# Reading a nanobody interface on a bacterial GIY-YIG domain

The surface this nanobody covered ran along the target's strand from T46 to F53 and spread onto the helices beside it. On one side lay a helical patch formed by S25, L28, E29 and F32. On the other lay R62 and a largely nonpolar area around F74 and L78, bordered by R77 and R81. The target was a bacterial GIY-YIG domain-containing protein, possibly one domain of a longer chain. All structures and outcomes described here were computed, and none was measured in an experiment.

Target sequence: MAYSVYILKSKIDGNLYIGQTENISRRLEAHFEGHVKSTKNRRPLTLVHIEHFDSRSEAMRREKEIKRISSKDFKRRLRKRSFG

Starting nanobody: EVQLVESGGGLVEAGGSLRLSCVASGLTLGNVVMAWFRQVPGQEREFVSHIIWETGFIYYADSVKGRFTISRDNAKNAMYLQMNELKPDDTAVYYCAAFEIRVGPADPLDFYEFWGQGTQVTVSS

Structure prediction before any mutation:
Amino acid sequence: MAYSVYILKSKIDGNLYIGQTENISRRLEAHFEGHVKSTKNRRPLTLVHIEHFDSRSEAMRREKEIKRISSKDFKRRLRKRSFG
Amino acid sequence: EVQLVESGGGLVEAGGSLRLSCVASGLTLGNVVMAWFRQVPGQEREFVSHIIWETGFIYYADSVKGRFTISRDNAKNAMYLQMNELKPDDTAVYYCAAFEIRVGPADPLDFYEFWGQGTQVTVSS
Repeated sequence: MAYSVYILKSKIDGNLYIGQTENISRRLEAHFEGHVKSTKNRRPLTLVHIEHFDSRSEAMRREKEIKRISSKDFKRRLRKRSFG
Repeated sequence: EVQLVESGGGLVEAGGSLRLSCVASGLTLGNVVMAWFRQVPGQEREFVSHIIWETGFIYYADSVKGRFTISRDNAKNAMYLQMNELKPDDTAVYYCAAFEIRVGPADPLDFYEFWGQGTQVTVSS
């Protein structure tokens, strides 16, 4: 299992970051340590979801699917479930 | 049926230490993220730390880094939080939480689907 799709939630803006990676531990460390430009100013970040895939193409397709979910409905549901 | 049960909370003076435990039952921990959250009445739950069980990858919130240590015991199906150099600001109910890592697509609305009932930590000045 070489590919992961993951979701981070920003404490500052309450919005999600959806990403794909071949190395979840290294990628999460980069986000948390402020080495990813798109999330650097959105920290603190919380890991809230991981899915594993055997191929990059499956992971990339899934990442796009998650990003296409209505962000208004998605954010509303996640606020109610993840942190109260 | 999955259950998470916290213990180890109590009253301690500032600068002191406590060790929290979270014992899981009905959950196979091989593909799990387990986490500690805390909550002060009237505020949202705050992330404290997590561990990705299989890899041992650990992350701490900045407010506790260097003072708190998360660990695990596979034989006991347990996660621990060693809290050192406690401050009054650490006073809260501490919750154990978990979500399963899925192989293949999953419903992303299942974030932290399992929660314990909480254990009170009170740090006096």

Residues are numbered sequentially along each chain, without an antibody numbering scheme. In the starting model, the binder's CDR2 laid F57 and Y59 on the helical patch. Its CDR3 followed the target strand, with F99 and I101 packing against it and the backbone of R102 and G104 hydrogen-bonding to target H52. The loop then passed target R62 and placed P108, L109 and F111 in the nonpolar area.

Every mutation below was in the binder. Each design was compared with the best one so far, called the working design.

## I101V and L109T

With I101V and L109T, predicted binding was stronger. The shorter valine still packed on target I50 and H52. T109 kept leucine's contacts with target F74 and R77, and hydrogen-bonded to R77 where L109 had bonded through its backbone to R81. Binder P108 also gained contact with target I66, and binder F111 with target L16. A small polar residue may suit this charged border, though neither mutation was tested alone. Both entered the working design.

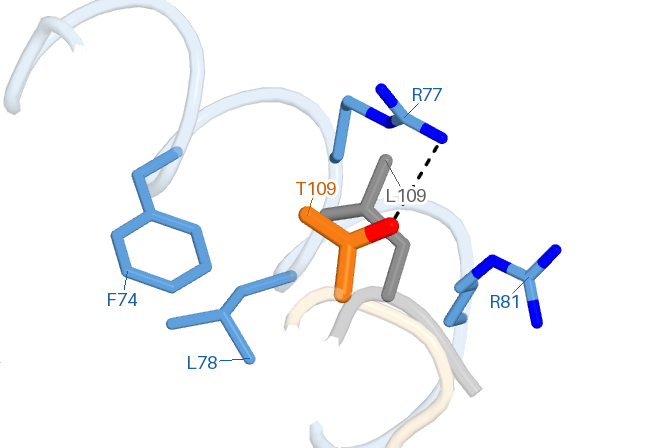
L109T beside target F74, R77, L78 and R81, with the old side chain gray, the new one orange and target residues blue. Here and below, any dashes link polar atoms that lie close in one sampled model; some don't hold up in repeat predictions, and the text doesn't count them.

## G104K and F111L

G104K and F111L made predicted binding far weaker, and no reliable bound arrangement emerged. G104 had bonded to the backbone of target H52, while F111 had rested on target L16, V48 and L78. Glycine permits backbone angles that other residues resist, so lysine may have strained the loop. The pair was dropped.

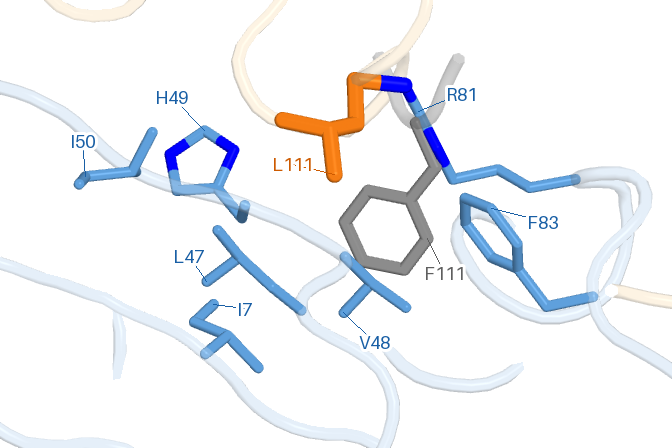
F111L among target I7, V48, H49 and R81.

## D107L and P108R

Computed binding fell sharply with D107L and P108R, leaving the binder's placement uncertain. Leucine could not preserve D107's salt bridge to target R77. Arginine replaced a rigid proline that had packed on target I66 and F74, and added positive charge near an already basic surface. Either could explain the loss, and neither was kept.

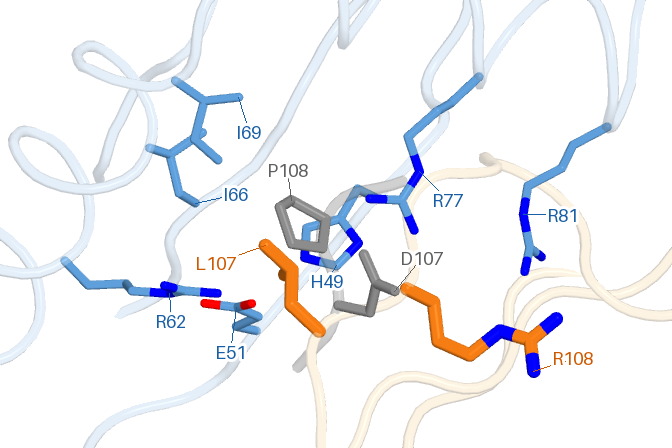
D107L and P108R laid onto the earlier pose, near target R62, I66, R77 and R81.

## F57L and F99Y

F57L with F99Y came out far behind in the prediction, without a dependable pose. F57 had covered target S25, L28, E29 and F32, and F99 had lain along target L47 to I50. Leucine lacks a flat ring, and tyrosine's hydroxyl is costly to bury without a partner, so both patches may have suffered. The phenylalanines stayed.

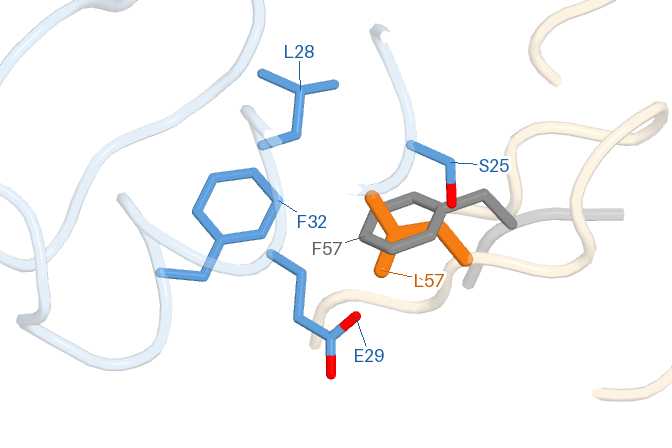
F57L facing target S25, L28, E29 and F32.

## Y59V and F111M

Predicted affinity was much lower with Y59V and F111M. V59 still touched target F32, but M111 only grazed target V48 and lost L16 and L78. Binder Y112 also lost its packing on V48. The lost contacts pointed toward the end of CDR3, although Y59V could not be cleared. Both mutations were discarded.

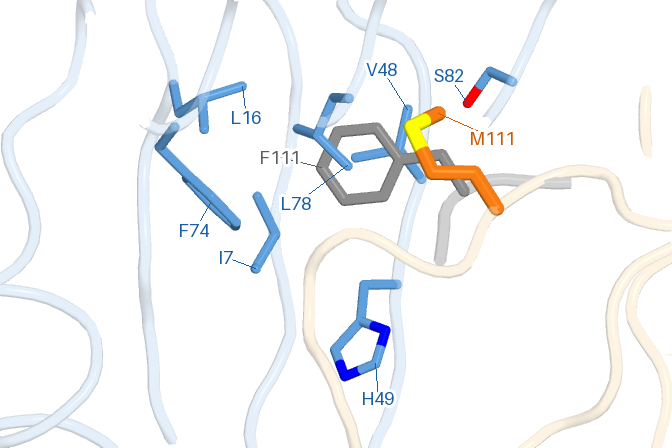
F111M near target L16, V48, F74 and L78.

## V101P and R102T

V101P and R102T were predicted to weaken binding greatly, and the complex could not be modelled with confidence. V101 had packed on target I50 and H52, and R102 had paired with their backbone. Proline lacks an amide hydrogen and fits poorly within strands, so it may have disturbed that pairing. The working design was unchanged.

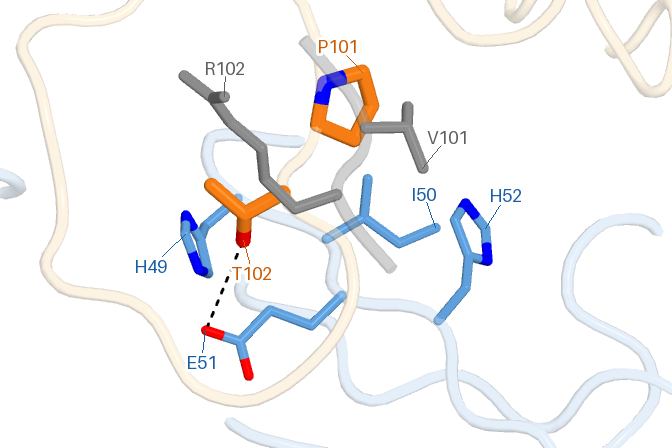
V101P and R102T along target H49, I50, E51 and H52.

## Y59F and P105L

Y59F and P105L sent computed binding far down, with no trustworthy pose. The first removed only a hydroxyl from the ring touching target F32. The second replaced a proline seated on target F53 and R62, possibly loosening the bend in CDR3. Their effects could not be separated, and both were set aside.

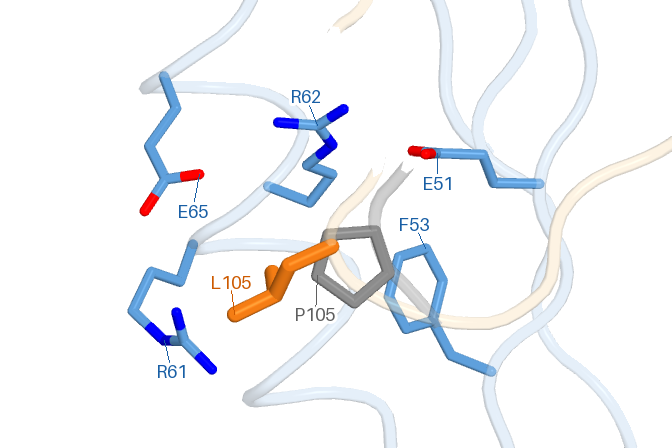
P105L near target E51, F53, R62 and E65.

## V101Q and R102Y

Predicted binding was far weaker with V101Q and R102Y, and the binder had no clear placement. Glutamine put a polar group where valine had met target I50 and H52. R102's hydrogen bonds had come from its backbone, which tyrosine could also supply, so those contacts did not explain any cost from R102Y. Neither mutation advanced.

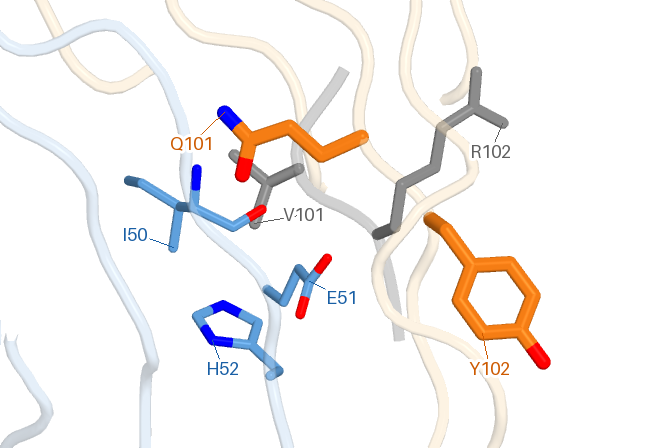
V101Q and R102Y laid onto the earlier pose, beside target I50, E51 and H52.

## Y59V and F111V

The combination of Y59V and F111V fell well behind in the prediction and gave no convincing complex. Two aromatic rings were lost together, one from target F32 and one from target L16, V48 and L78. Short, branched valines may have covered too little of these surfaces. The working design stood.

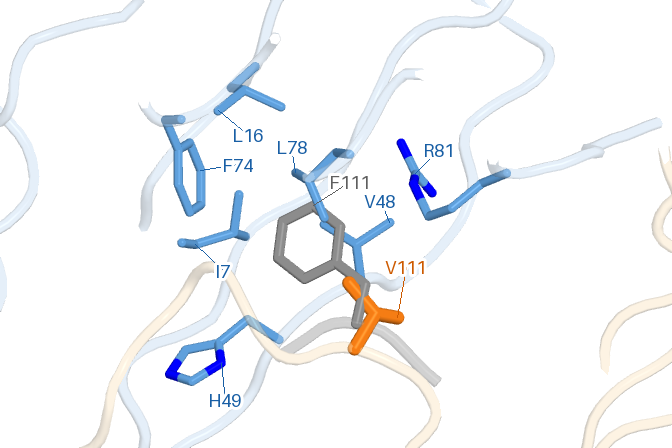
F111V among target I7, L16, V48 and L78.

## P108T and F111Y

With P108T and F111Y, predicted affinity was far lower and the pose was uncertain. Threonine removed the proline ring from target I66 and F74, while tyrosine added a hydroxyl to the ring that had met target L16, V48 and L78. A looser loop or a poorly accommodated hydroxyl could have been responsible. Both were rejected.

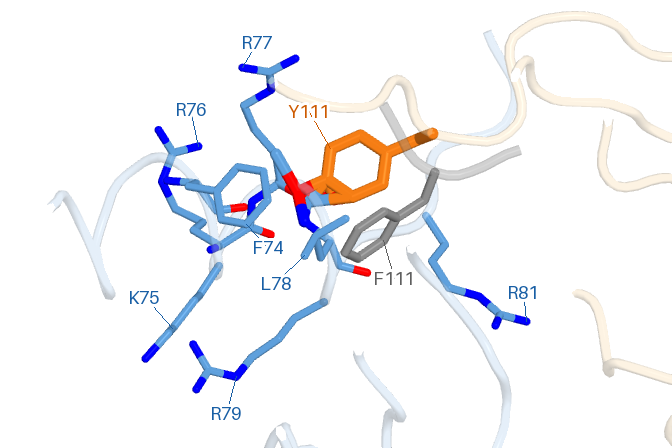
F111Y near target F74, R77, L78 and R81.

## P108S and T109K

Computed binding dropped steeply with P108S and T109K, and no secure pose was found. Serine offered little to pack on target I66 and F74. Lysine replaced a hydrogen-bond partner of target R77 with a like charge, which may have been repelled. P108 and T109 remained.

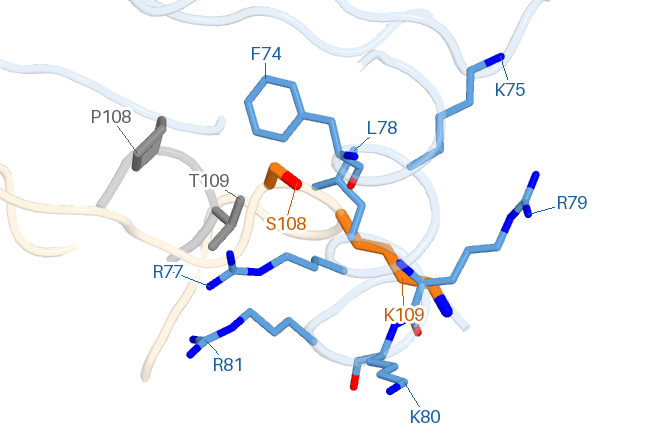
P108S and T109K laid onto the earlier pose, near target F74, R77, K80 and R81.

## Y59N and V101I

Y59N and V101I came out ahead in the prediction. N59 still touched target F32, showing that this contact did not need a ring, and the restored I101 still packed on target I50 and H52. Binder P108 lost contact with target I66, and binder T109 with target F74, so the contacts did not explain the gain. Both mutations were carried forward alongside L109T.

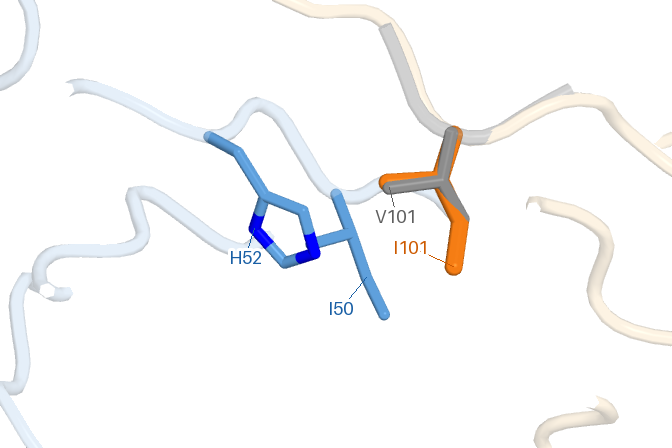
V101I against target I50 and H52.

## G104M and A106Q

G104M and A106Q were predicted to weaken binding substantially. M104 packed on target R62 but lost the backbone bond to H52. Q106 made no lasting contact, whereas the backbone of A106 had bonded to target E51 and R62. Binder P105 also left target F53 and R62, although binder I52 gained contact with target I50. The larger side chains seemed to push the turn off the target, and they were not retained.

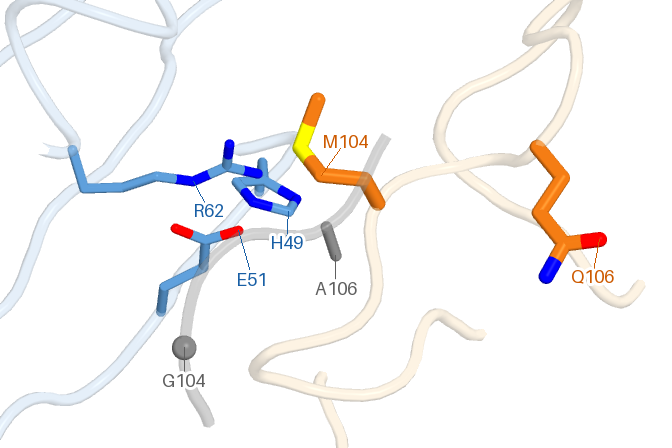
G104M and A106Q near target H49, E51 and R62, with the old binder laid onto the new pose.

## F57Y and F111W

Predicted affinity was lower with F57Y and F111W. Y57 preserved the helical contacts and added a hydrogen bond to the backbone of target E29. W111 kept target L16, V48 and L78 and reached F74, but lost I7 and H49, which F111 touched in the working design. The larger ring may have fitted less well, and the added hydrogen bond did not rescue the pair. Neither was adopted.

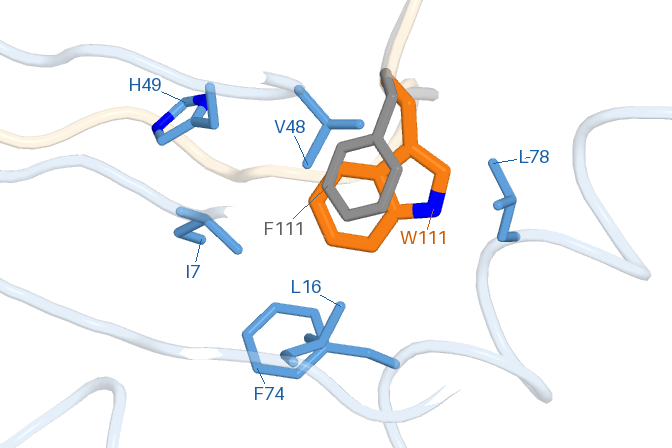
F111W among target I7, L16, V48, H49, F74 and L78.

## A106G and F111H

A106G and F111H were predicted to strengthen binding. G106 kept the backbone bonds to target E51 and R62. H111 gave up phenylalanine's contacts with target I7, L16, V48, H49 and L78, and packed on R81 instead. Binder T109 gained a hydrogen bond to the backbone of target V48, binder R102 met target E51, and binder P108 traded target H49 for I66.

The loop apparently settled differently, perhaps helped by glycine's flexibility. Filling the nonpolar area from position 111 was therefore not essential to the prediction, though neither mutation could be credited alone. Both joined the working design.

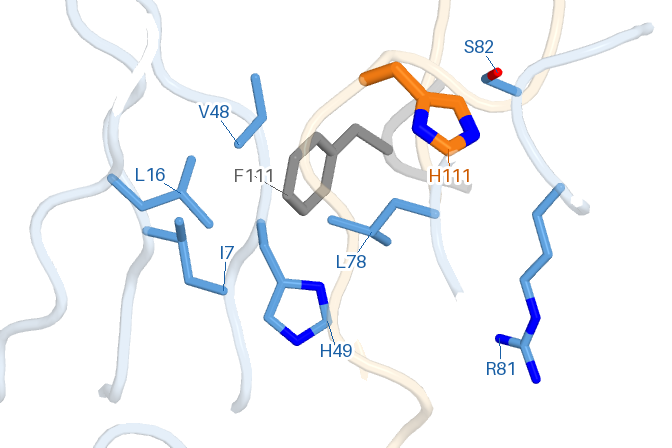
F111H near target L16, V48, L78 and R81.

## N59F and G104F

With N59F and G104F, computed binding went down heavily. F59 still packed on target F32, but F104 lost the backbone bond to target H52 and found no stable replacement. Binder G106 lost its bond to target E51, while binder P108 regained target H49. As with lysine and methionine, a side chain at 104 probably disrupted the turn. The pair was abandoned.

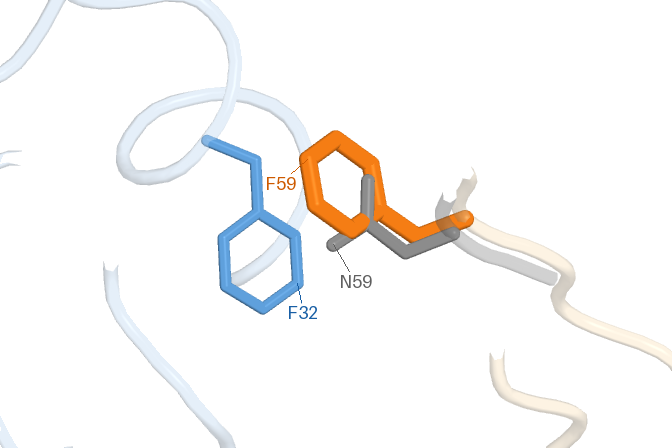
N59F beside target F32.

## F57R and R102K

F57R and R102K left predicted binding much weaker and the binding mode unresolved. Arginine replaced the ring spread over target S25, L28, E29 and F32 with a flexible, charged chain. Lysine preserved the charge at 102, where arginine had paired with the target strand and packed on E51. Losing the ring seemed the likelier cause, but it was not isolated. Neither change was kept.

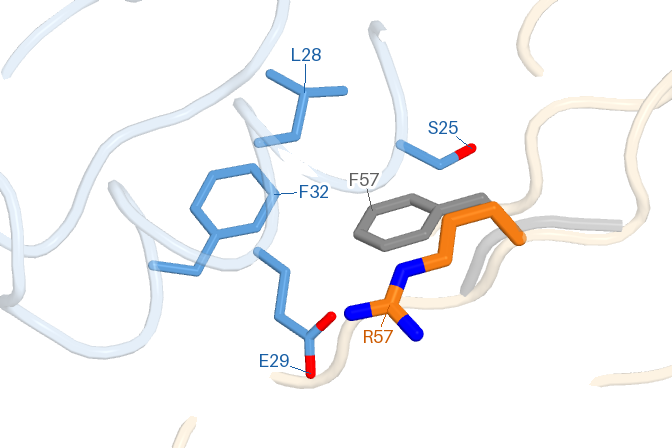
F57R laid onto the earlier pose, facing target S25, L28, E29 and F32.

## T55Q and G106R

T55Q and G106R finished far behind in the prediction. Like threonine, Q55 only brushed target S25. R106 packed on target H49 and kept the backbone bond to R62, but lost the one to E51. Binder R102 also lost contact with target E51, and binder T109 its bond to target V48. Bulk at 106 again appeared to unsettle the loop, and the working design was left as it was.

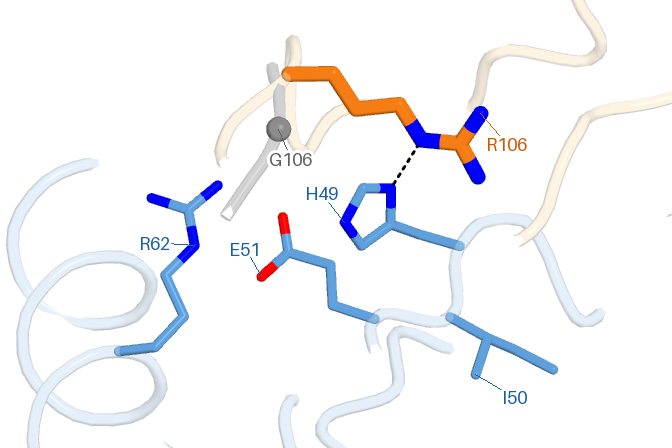
G106R near target H49, I50, E51 and R62.

## The final design

The best design overall carried Y59N, A106G, L109T and F111H, with position 101 back at its original isoleucine. Its predicted binding was far stronger than that of the starting nanobody, and its interface was modelled with confidence. Binder D110, which began paired with target R81, now formed a salt bridge with target K9 and packed on L16.

Final nanobody: EVQLVESGGGLVEAGGSLRLSCVASGLTLGNVVMAWFRQVPGQEREFVSHIIWETGFINYADSVKGRFTISRDNAKNAMYLQMNELKPDDTAVYYCAAFEIRVGPGDPTDHYEFWGQGTQVTVSS

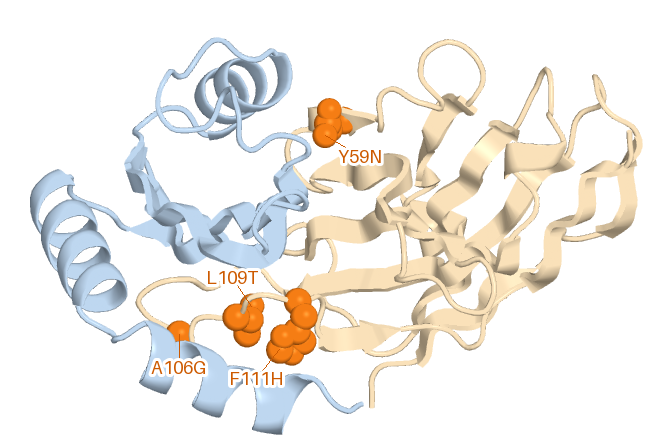
The whole final complex, with the target pale blue, the binder pale orange and side chains that differ from the start as orange spheres.

## What this target wants from a binder

The predictions favored a CDR3 lying closely along the target strand. Binder F99 and an isoleucine or valine at 101 supplied nonpolar packing, while the backbone of R102 and G104 paired with target I50 and H52. The turn did best with glycine at 104, proline at 105 and glycine or alanine at 106, whose backbone bonded to target E51 and R62.

On the helical patch, the predictions favored phenylalanine at binder position 57, with a smaller polar asparagine accepted at 59. Toward the end of CDR3, they favored proline at 108, threonine at 109, and histidine at 111 in company with G106. Phenylalanine also served at 111, whereas designs with aliphatic residues or larger rings there fell behind.

The predictions argued against bulky side chains at 104 and 106, replacing either proline, removing the ring at 57, and adding positive charge near target R77 and R81. Because the mutations came in pairs, these preferences remain inferences about individual positions.